# Editing a minibinder against a DUF1064 domain-containing protein

Target, a DUF1064 domain-containing protein (possibly one domain of it): MARKKYQISIYEDMTQAEIKVAHFLADQGIWWNFEQPIYVRDDKERPRVWTPDFYLPELGVYIEVCGTDKRDYSYRKKIYEKNKIPVVFIHTYKADKWENYLIKEIGKIHGKRWELIRGL

Starting minibinder: MKVRFEWEEKGLGYRVKVYLEDDEGLSMDVFVFKFPDEDKVFMIAVLVSSSGSVYPLEPYREIDSRGLSEEEIKEKVEEKTREIIEELRQ

The predicted pose of the binder on its target:
Amino acid sequence: MARKKYQISIYEDMTQAEIKVAHFLADQGIWWNFEQPIYVRDDKERPRVWTPDFYLPELGVYIEVCGTDKRDYSYRKKIYEKNKIPVVFIHTYKADKWENYLIKEIGKIHGKRWELIRGL
Amino acid sequence: MKVRFEWEEKGLGYRVKVYLEDDEGLSMDVFVFKFPDEDKVFMIAVLVSSSGSVYPLEPYREIDSRGLSEEEIKEKVEEKTREIIEELRQ
């Protein structure tokens, strides 16, 4: 299958919130992979395979498109932080400028990486 | 240092291909984001190898765009990009 910025058939597997995110990314010319599996160790050190909603290979970050269950966010955030996986959590239903928020959070991840490189 | 810029419009912003002409193995992609109600332009740079491998770079920059023309914004993006390249080489 030829690689593209997005695949039309893949939208059928997305929620409306995920579709909004994919359209924004495509409009910005940003490659995205939907539900790219990753390896994590959970809070009990058990190996798990998780599928964040998006991976952006050009920017080296993941995106979780959040629903209304805030408890799920807290646990997932803890595990991502433990595993040092750079993830942006976005709430398309809560924030009227979630696009700005997404870009700013990616910028923070990159700034943090830069500080670590320079400190080492 | 010789740097060549290729600009492409993407949404309200730009994608910029940046070629380091004295280093055939490397180029840089600069993502330039604009939002209708923001007085800032955001840029994120990544390094691209000749094999297509992408190395995320830190340099997230914000550019105050108040009162600036599109040409002035582009000039500031190019200026910041040259600063990033200088930082990476030293």

All structures and binding changes described here are computed predictions, not experimental observations.

## The binder's loops and central strands

Q: What do L12V, A45S and L57V do to the starting design?

A: They bring a predicted gain, and this mutant becomes the reference, the best design so far. None of the old residues touches the target steadily. Now the binder's Val12 makes a backbone hydrogen bond to target Gln28, and Ser45, on the fourth strand, grazes target His110. Binder loop residues Val57 and Pro59 settle against target Trp114. Covering that large ring may help, but the edits' contributions cannot be separated.

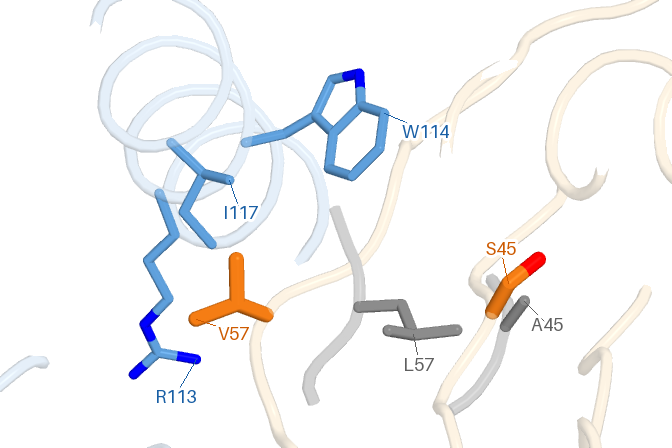
L57V and A45S with target Arg113, Trp114 and Ile117, showing old side chains in gray, new ones in orange and target residues in blue. Each close-up shows one of several predicted models, with close polar atoms joined by dashes; some don't hold up in repeat predictions, and the text doesn't count them.

Q: How does the reference respond to F35H, E38M and L88Q?

A: With a large predicted loss, and the mutant cannot be placed reliably on the target. In the reference, binder Phe35 reaches from a loop to target Phe24, Glu99, Asn100 and Ile103. Binder Glu38 hydrogen-bonds to that same Asn100, and Leu88, on the binder's helix, leans on target Trp114. Making two hydrophobic positions more polar while removing a hydrogen-bond partner could undermine both patches.

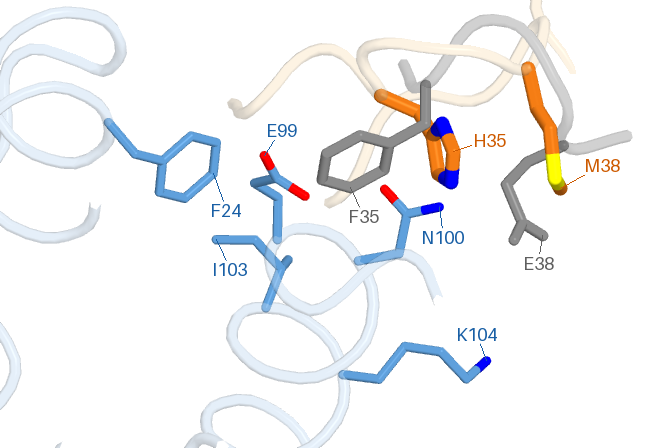
F35H and E38M with target Phe24, Glu99, Asn100 and Ile103.

Q: What about F31A alone?

A: The mutant is predicted to bind more weakly. Phe31, on the binder's third strand, lies against target Ile30, Glu58 and Leu59. Alanine holds none of these contacts, probably because its methyl group cannot reach the surface the ring covers.

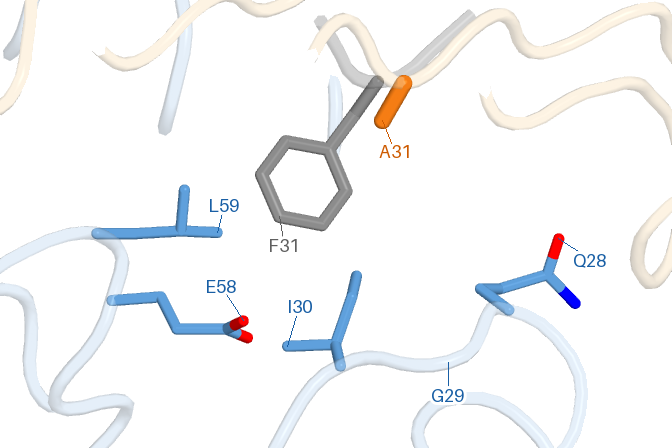
F31A with target Ile30, Glu58 and Leu59.

Q: What happens with K10R and F35N?

A: The result is a predicted loss. In a binder loop, Lys10 touches target Gln28 and Gly29, whereas Arg10 hydrogen-bonds to the Gly29 backbone and forms a salt bridge with target Glu58. Binder Arg15, however, loses its own bond to that backbone. Binder Asn35 hydrogen-bonds to target Asn100 but gives up Phe24, Glu99 and Ile103. The new polar contacts seem not to repay what is lost.

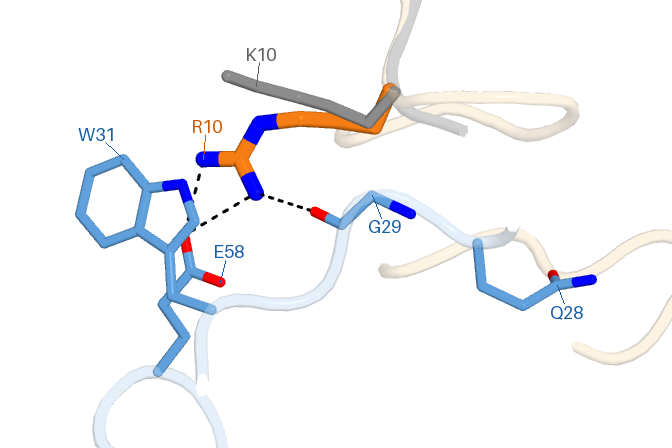
K10R with target Gln28, Gly29 and Glu58, the old binder overlaid on the new pose.

Q: How do M43V and E58A fare?

A: This mutant is predicted to bind more tightly and becomes the reference. Position 43, on the binder's fourth strand, has no steady target contact before or after. The binder's own Glu58, in a loop, rests on target His110, while alanine only brushes His110 and Trp114. Meanwhile binder Ile44 gains contact with target Gly107, and binder Pro56 with target Leu59 and Arg113. Smaller side chains may let these neighbours sit closer.

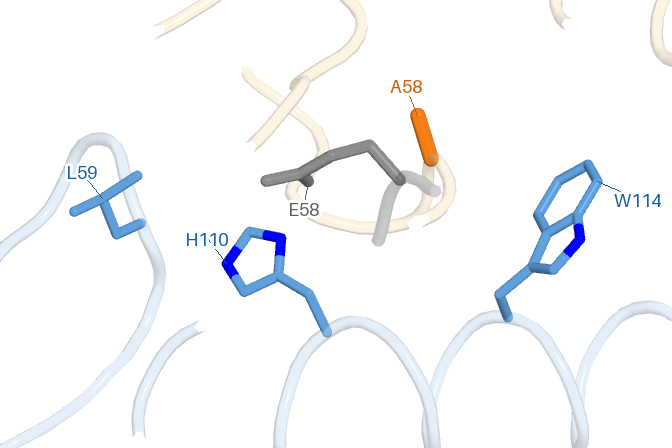
The binder's E58A with target Leu59, His110 and Trp114.

Q: What does F31E do?

A: It causes a large predicted loss. Glutamate keeps none of the ring's contacts with target Ile30, Glu58 and Leu59, and binder Ile44 slips off target Gly107. Besides removing hydrophobic bulk as alanine does, it brings a negative charge toward a patch that already holds one, which may explain the steeper penalty.

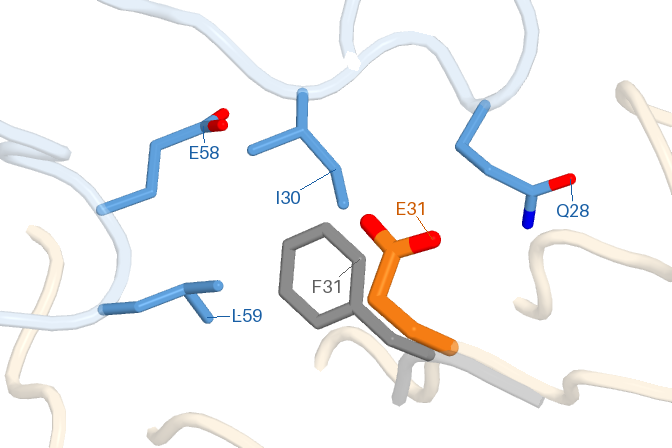
F31E with target Gln28, Ile30, Glu58 and Leu59.

## Along the target's C-terminal helix

Q: What comes of combining F35L, I44L and V46L?

A: Predicted binding weakens. Binder Leu35 keeps target Asn100 and Ile103 but misses Phe24 and Glu99. On the binder's fourth strand, Ile44 fits against target Ile106, Gly107 and His110, while Leu44 only skims Leu59, Ile106 and Gly107. Binder Leu46 firms up valine's light contacts with target Leu59 and His110, but binder Gly11 and Val12 lose their backbone hydrogen bonds to the target. All three positions stay hydrophobic, which suggests that shape matters too.

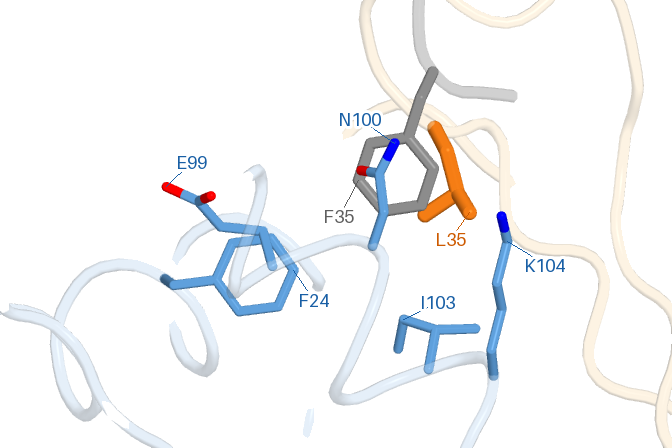
F35L with target Phe24, Glu99, Asn100 and Ile103.

Q: And K10R paired with F35I?

A: The pair gives a predicted loss. Binder Arg10 trades lysine's contact with target Gln28 for bonds to Gly29 and Glu58, and binder Arg15 again loses its hydrogen bond. Binder Ile35 touches target Asn100 and Ile103 but not Phe24 or Glu99. An aliphatic side chain appears to cover this patch less fully than a ring, though K10R may share the blame.

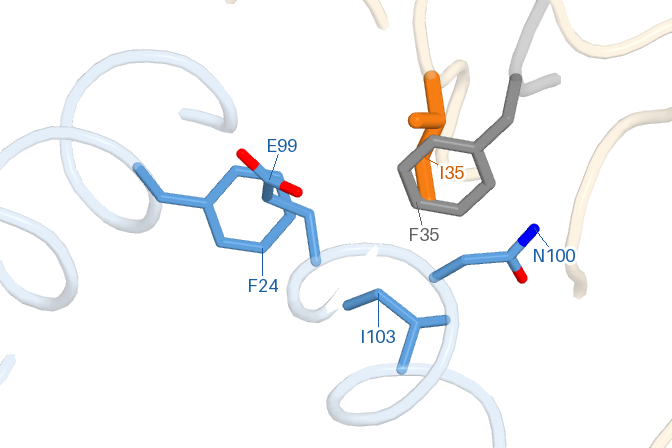
F35I with target Phe24, Glu99, Asn100 and Ile103.

Q: What is the effect of I44Q with V54I?

A: The mutant is predicted to bind much more weakly. Binder Gln44 hydrogen-bonds to target His110 but abandons Ile106 and Gly107. On the binder's fifth strand, Val54's contact with target Glu58 fades to a light touch by Ile54 on Pro57 and Glu58. Glycine leaves a flat spot on a helix, and a branched nonpolar side chain plausibly covers it better than a flexible amide.

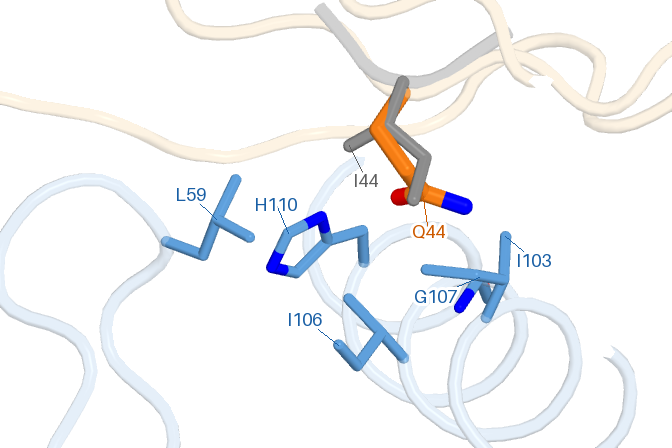
I44Q with target Ile106, Gly107 and His110.

Q: How does P59A compare with the reference?

A: Predicted binding is essentially unchanged, and the edit is not kept. Alanine in this binder loop touches target Trp114, as proline does. Binder Pro56 lets go of target Arg113, while binder Ala58 and Ile84 pick up target His110 and Trp114, respectively. These shifts may roughly cancel.

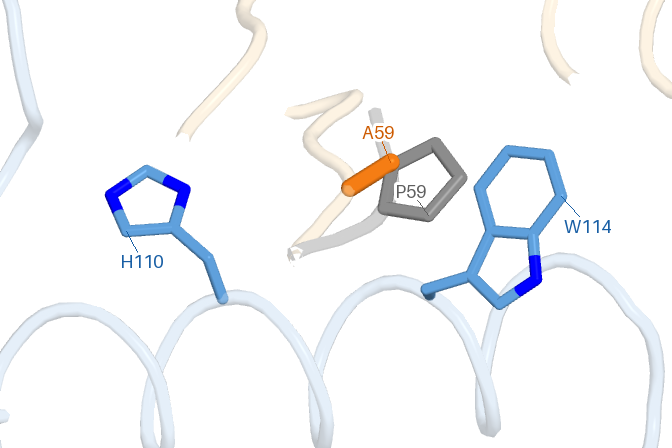
P59A with target His110 and Trp114.

## The rim and the flanking loops

Q: What follows from S49D?

A: A predicted gain, making this mutant the reference. Neither serine nor aspartate at this position on the binder's fourth strand touches the target steadily, and binder Pro56 loses its packing against target Arg113. The contacts do not explain the gain.

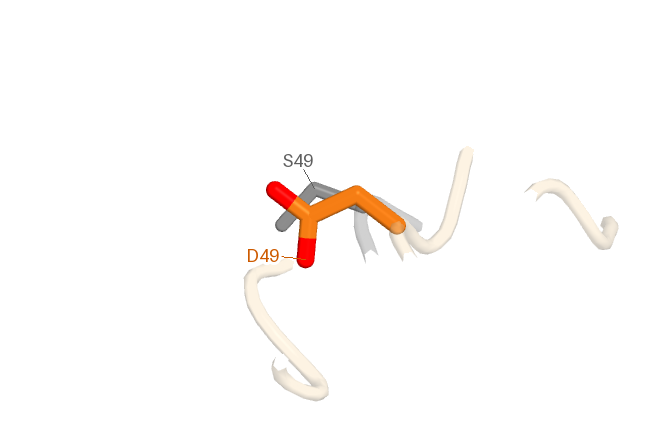
S49D, with no target residue near enough to draw.

Q: What do E38R, V46S and Y60F do together?

A: They weaken predicted binding. Binder Glu38 hydrogen-bonds to target Asn100, whereas Arg38 lies against target Lys97, positive beside positive. Binder Ser46 swaps valine's glancing contacts for a hydrogen bond to the backbone of target Glu58, a residue that also ends up near the binder's like-charged Asp29. Binder Phe60 covers target Gly107 as tyrosine does. Charge repulsion is a plausible cause.

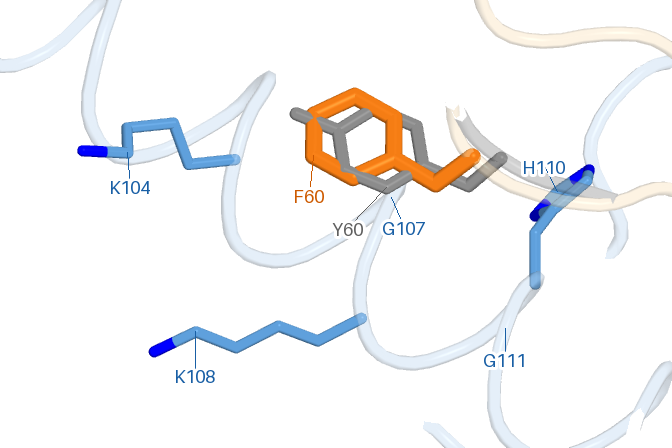
Y60F with target Lys104, Gly107, Lys108 and Gly111.

Q: How does F35P fare on its own?

A: The predicted loss is large. Of the ring's target partners, Phe24, Glu99, Asn100 and Ile103, proline retains only Asn100. Farther off, binder Pro56 loses target Leu59 and Arg113, and binder Val57 loses target Ile117. This mutant isolates position 35, although proline may do harm by constraining the loop as well as by removing the aromatic surface.

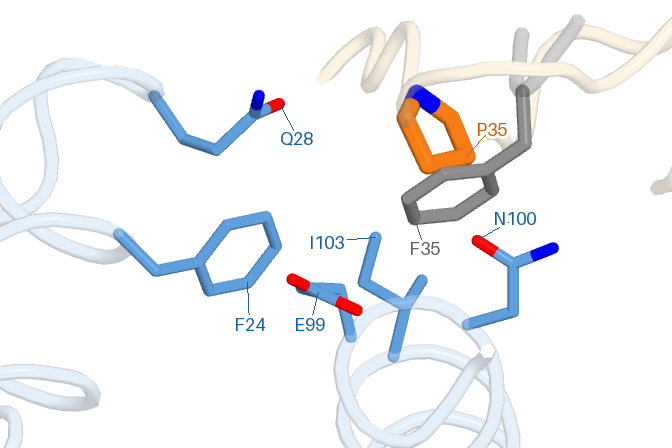
F35P with target Phe24, Glu99, Asn100 and Ile103.

Q: What if Y60F comes with E87K?

A: This mutant is predicted to bind more weakly. Phe60, in a binder loop, again preserves contact with target Gly107. On the binder's helix, Glu87 lies along target Trp114 and forms a salt bridge with Arg118, and Lys87 does neither. Charge reversal is the likelier cause, but Y60F is never tested alone.

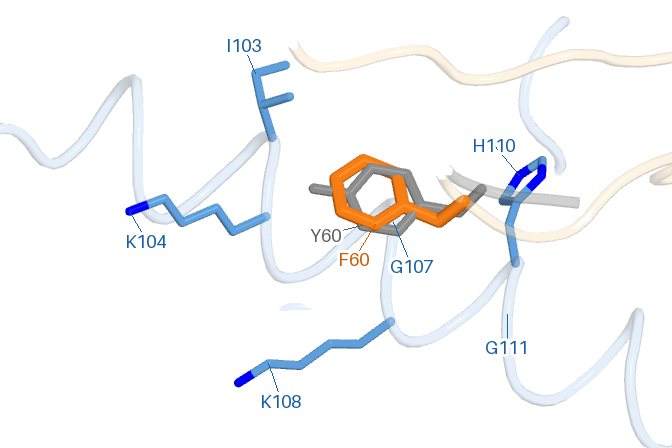
Y60F with target Ile103, Gly107, His110 and Gly111.

Q: Where do E38K and P59F lead?

A: To a predicted loss. Binder Lys38 still touches target Asn100 but lacks glutamate's hydrogen bond. Binder Phe59 stays on target Trp114, yet binder Ile44 loses target Gly107 and His110, and binder Asp29 nears target Glu58. A positive charge at 38 may suit this lysine-bearing region poorly, or the bulkier ring at 59 may shift the fit.

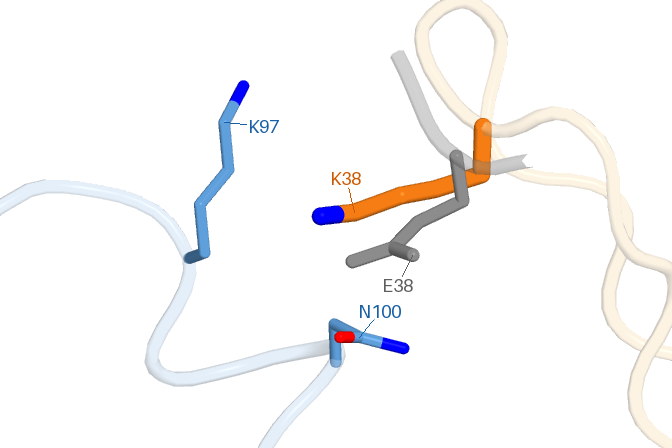
E38K with target Lys97 and Asn100.

Q: What results from F35V, E38L and F42R?

A: Predicted binding falls sharply, and no trustworthy bound arrangement emerges. The edits remove the binder's Phe35 ring, its Glu38 hydrogen bond to target Asn100, and the fourth-strand Phe42 that rests on target Ile103. Stripping both rings from that isoleucine while adding a charge probably disrupts the patch, though there are no dependable new contacts to confirm it.

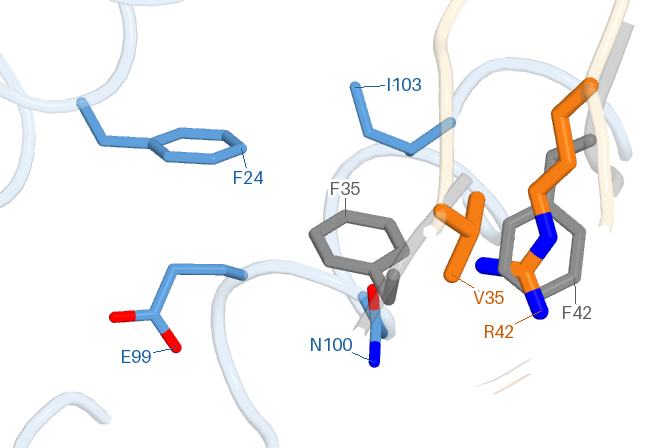
F35V and F42R with target Phe24, Glu99, Asn100 and Ile103.

Q: What about D37A, V46A and E87D?

A: Together they give a predicted loss. Alanine removes the salt bridge from binder loop residue Asp37 to target Lys97, although binder Glu38 takes up that pairing. Binder Ala46 grazes only target Glu58, no longer Leu59 or His110. Binder Asp87 still touches target Trp114 but loses the bridge to Arg118, presumably because it is shorter than glutamate.

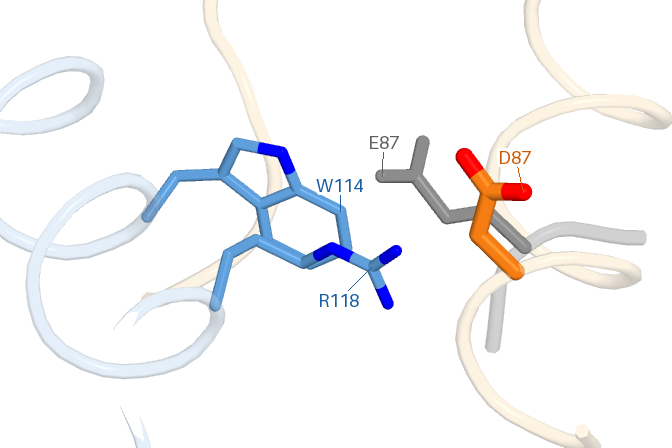
E87D with target Trp114 and Arg118.

## The whole interface

The best design carries L12V, M43V, A45S, S49D, L57V and E58A, and is predicted to bind much more tightly than the starting design.

Its sequence: MKVRFEWEEKGVGYRVKVYLEDDEGLSMDVFVFKFPDEDKVFVISVLVDSSGSVYPVAPYREIDSRGLSEEEIKEKVEEKTREIIEELRQ

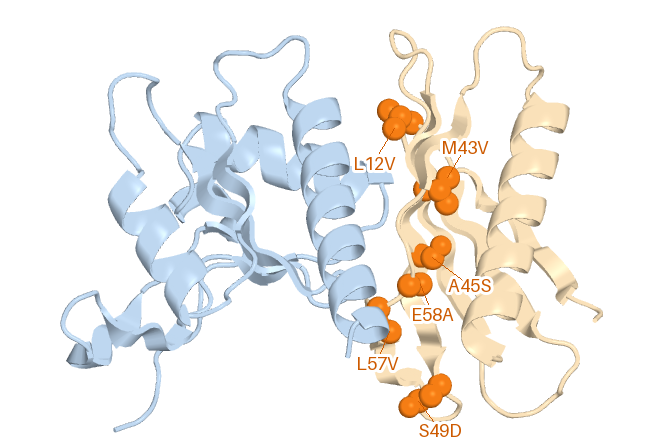
The final complex, with the target pale blue, the binder pale orange and side chains that differ from the start as orange spheres.

The predictions favor aromatic rings at two binder positions: Phe31 against target Ile30, Glu58 and Leu59, and Phe35 against target Phe24, Glu99, Asn100 and Ile103. Single edits support both. Combined edits also point to a branched, nonpolar Ile44 over target Ile106, Gly107 and His110. Around these, binder Phe33 and Phe42 cover target Ile103, while binder Pro59 and Leu88 cover target Trp114. Small side chains at binder positions 57 and 58 accompany predicted gains, and Asp49 is favored for no evident structural reason.

At the rim, with less certainty, the predictions favor acidic binder residues that reach their partners: Asp37 for target Lys97, Glu38 for target Asn100 and Glu87 for target Arg118. On the binder, they disfavor a tiny or acidic residue at 31, proline or other smaller replacements at 35, a polar residue at 44, and positive charge at 38 or 87. They also argue against giving up a well-fitted hydrophobic contact to gain a hydrogen bond.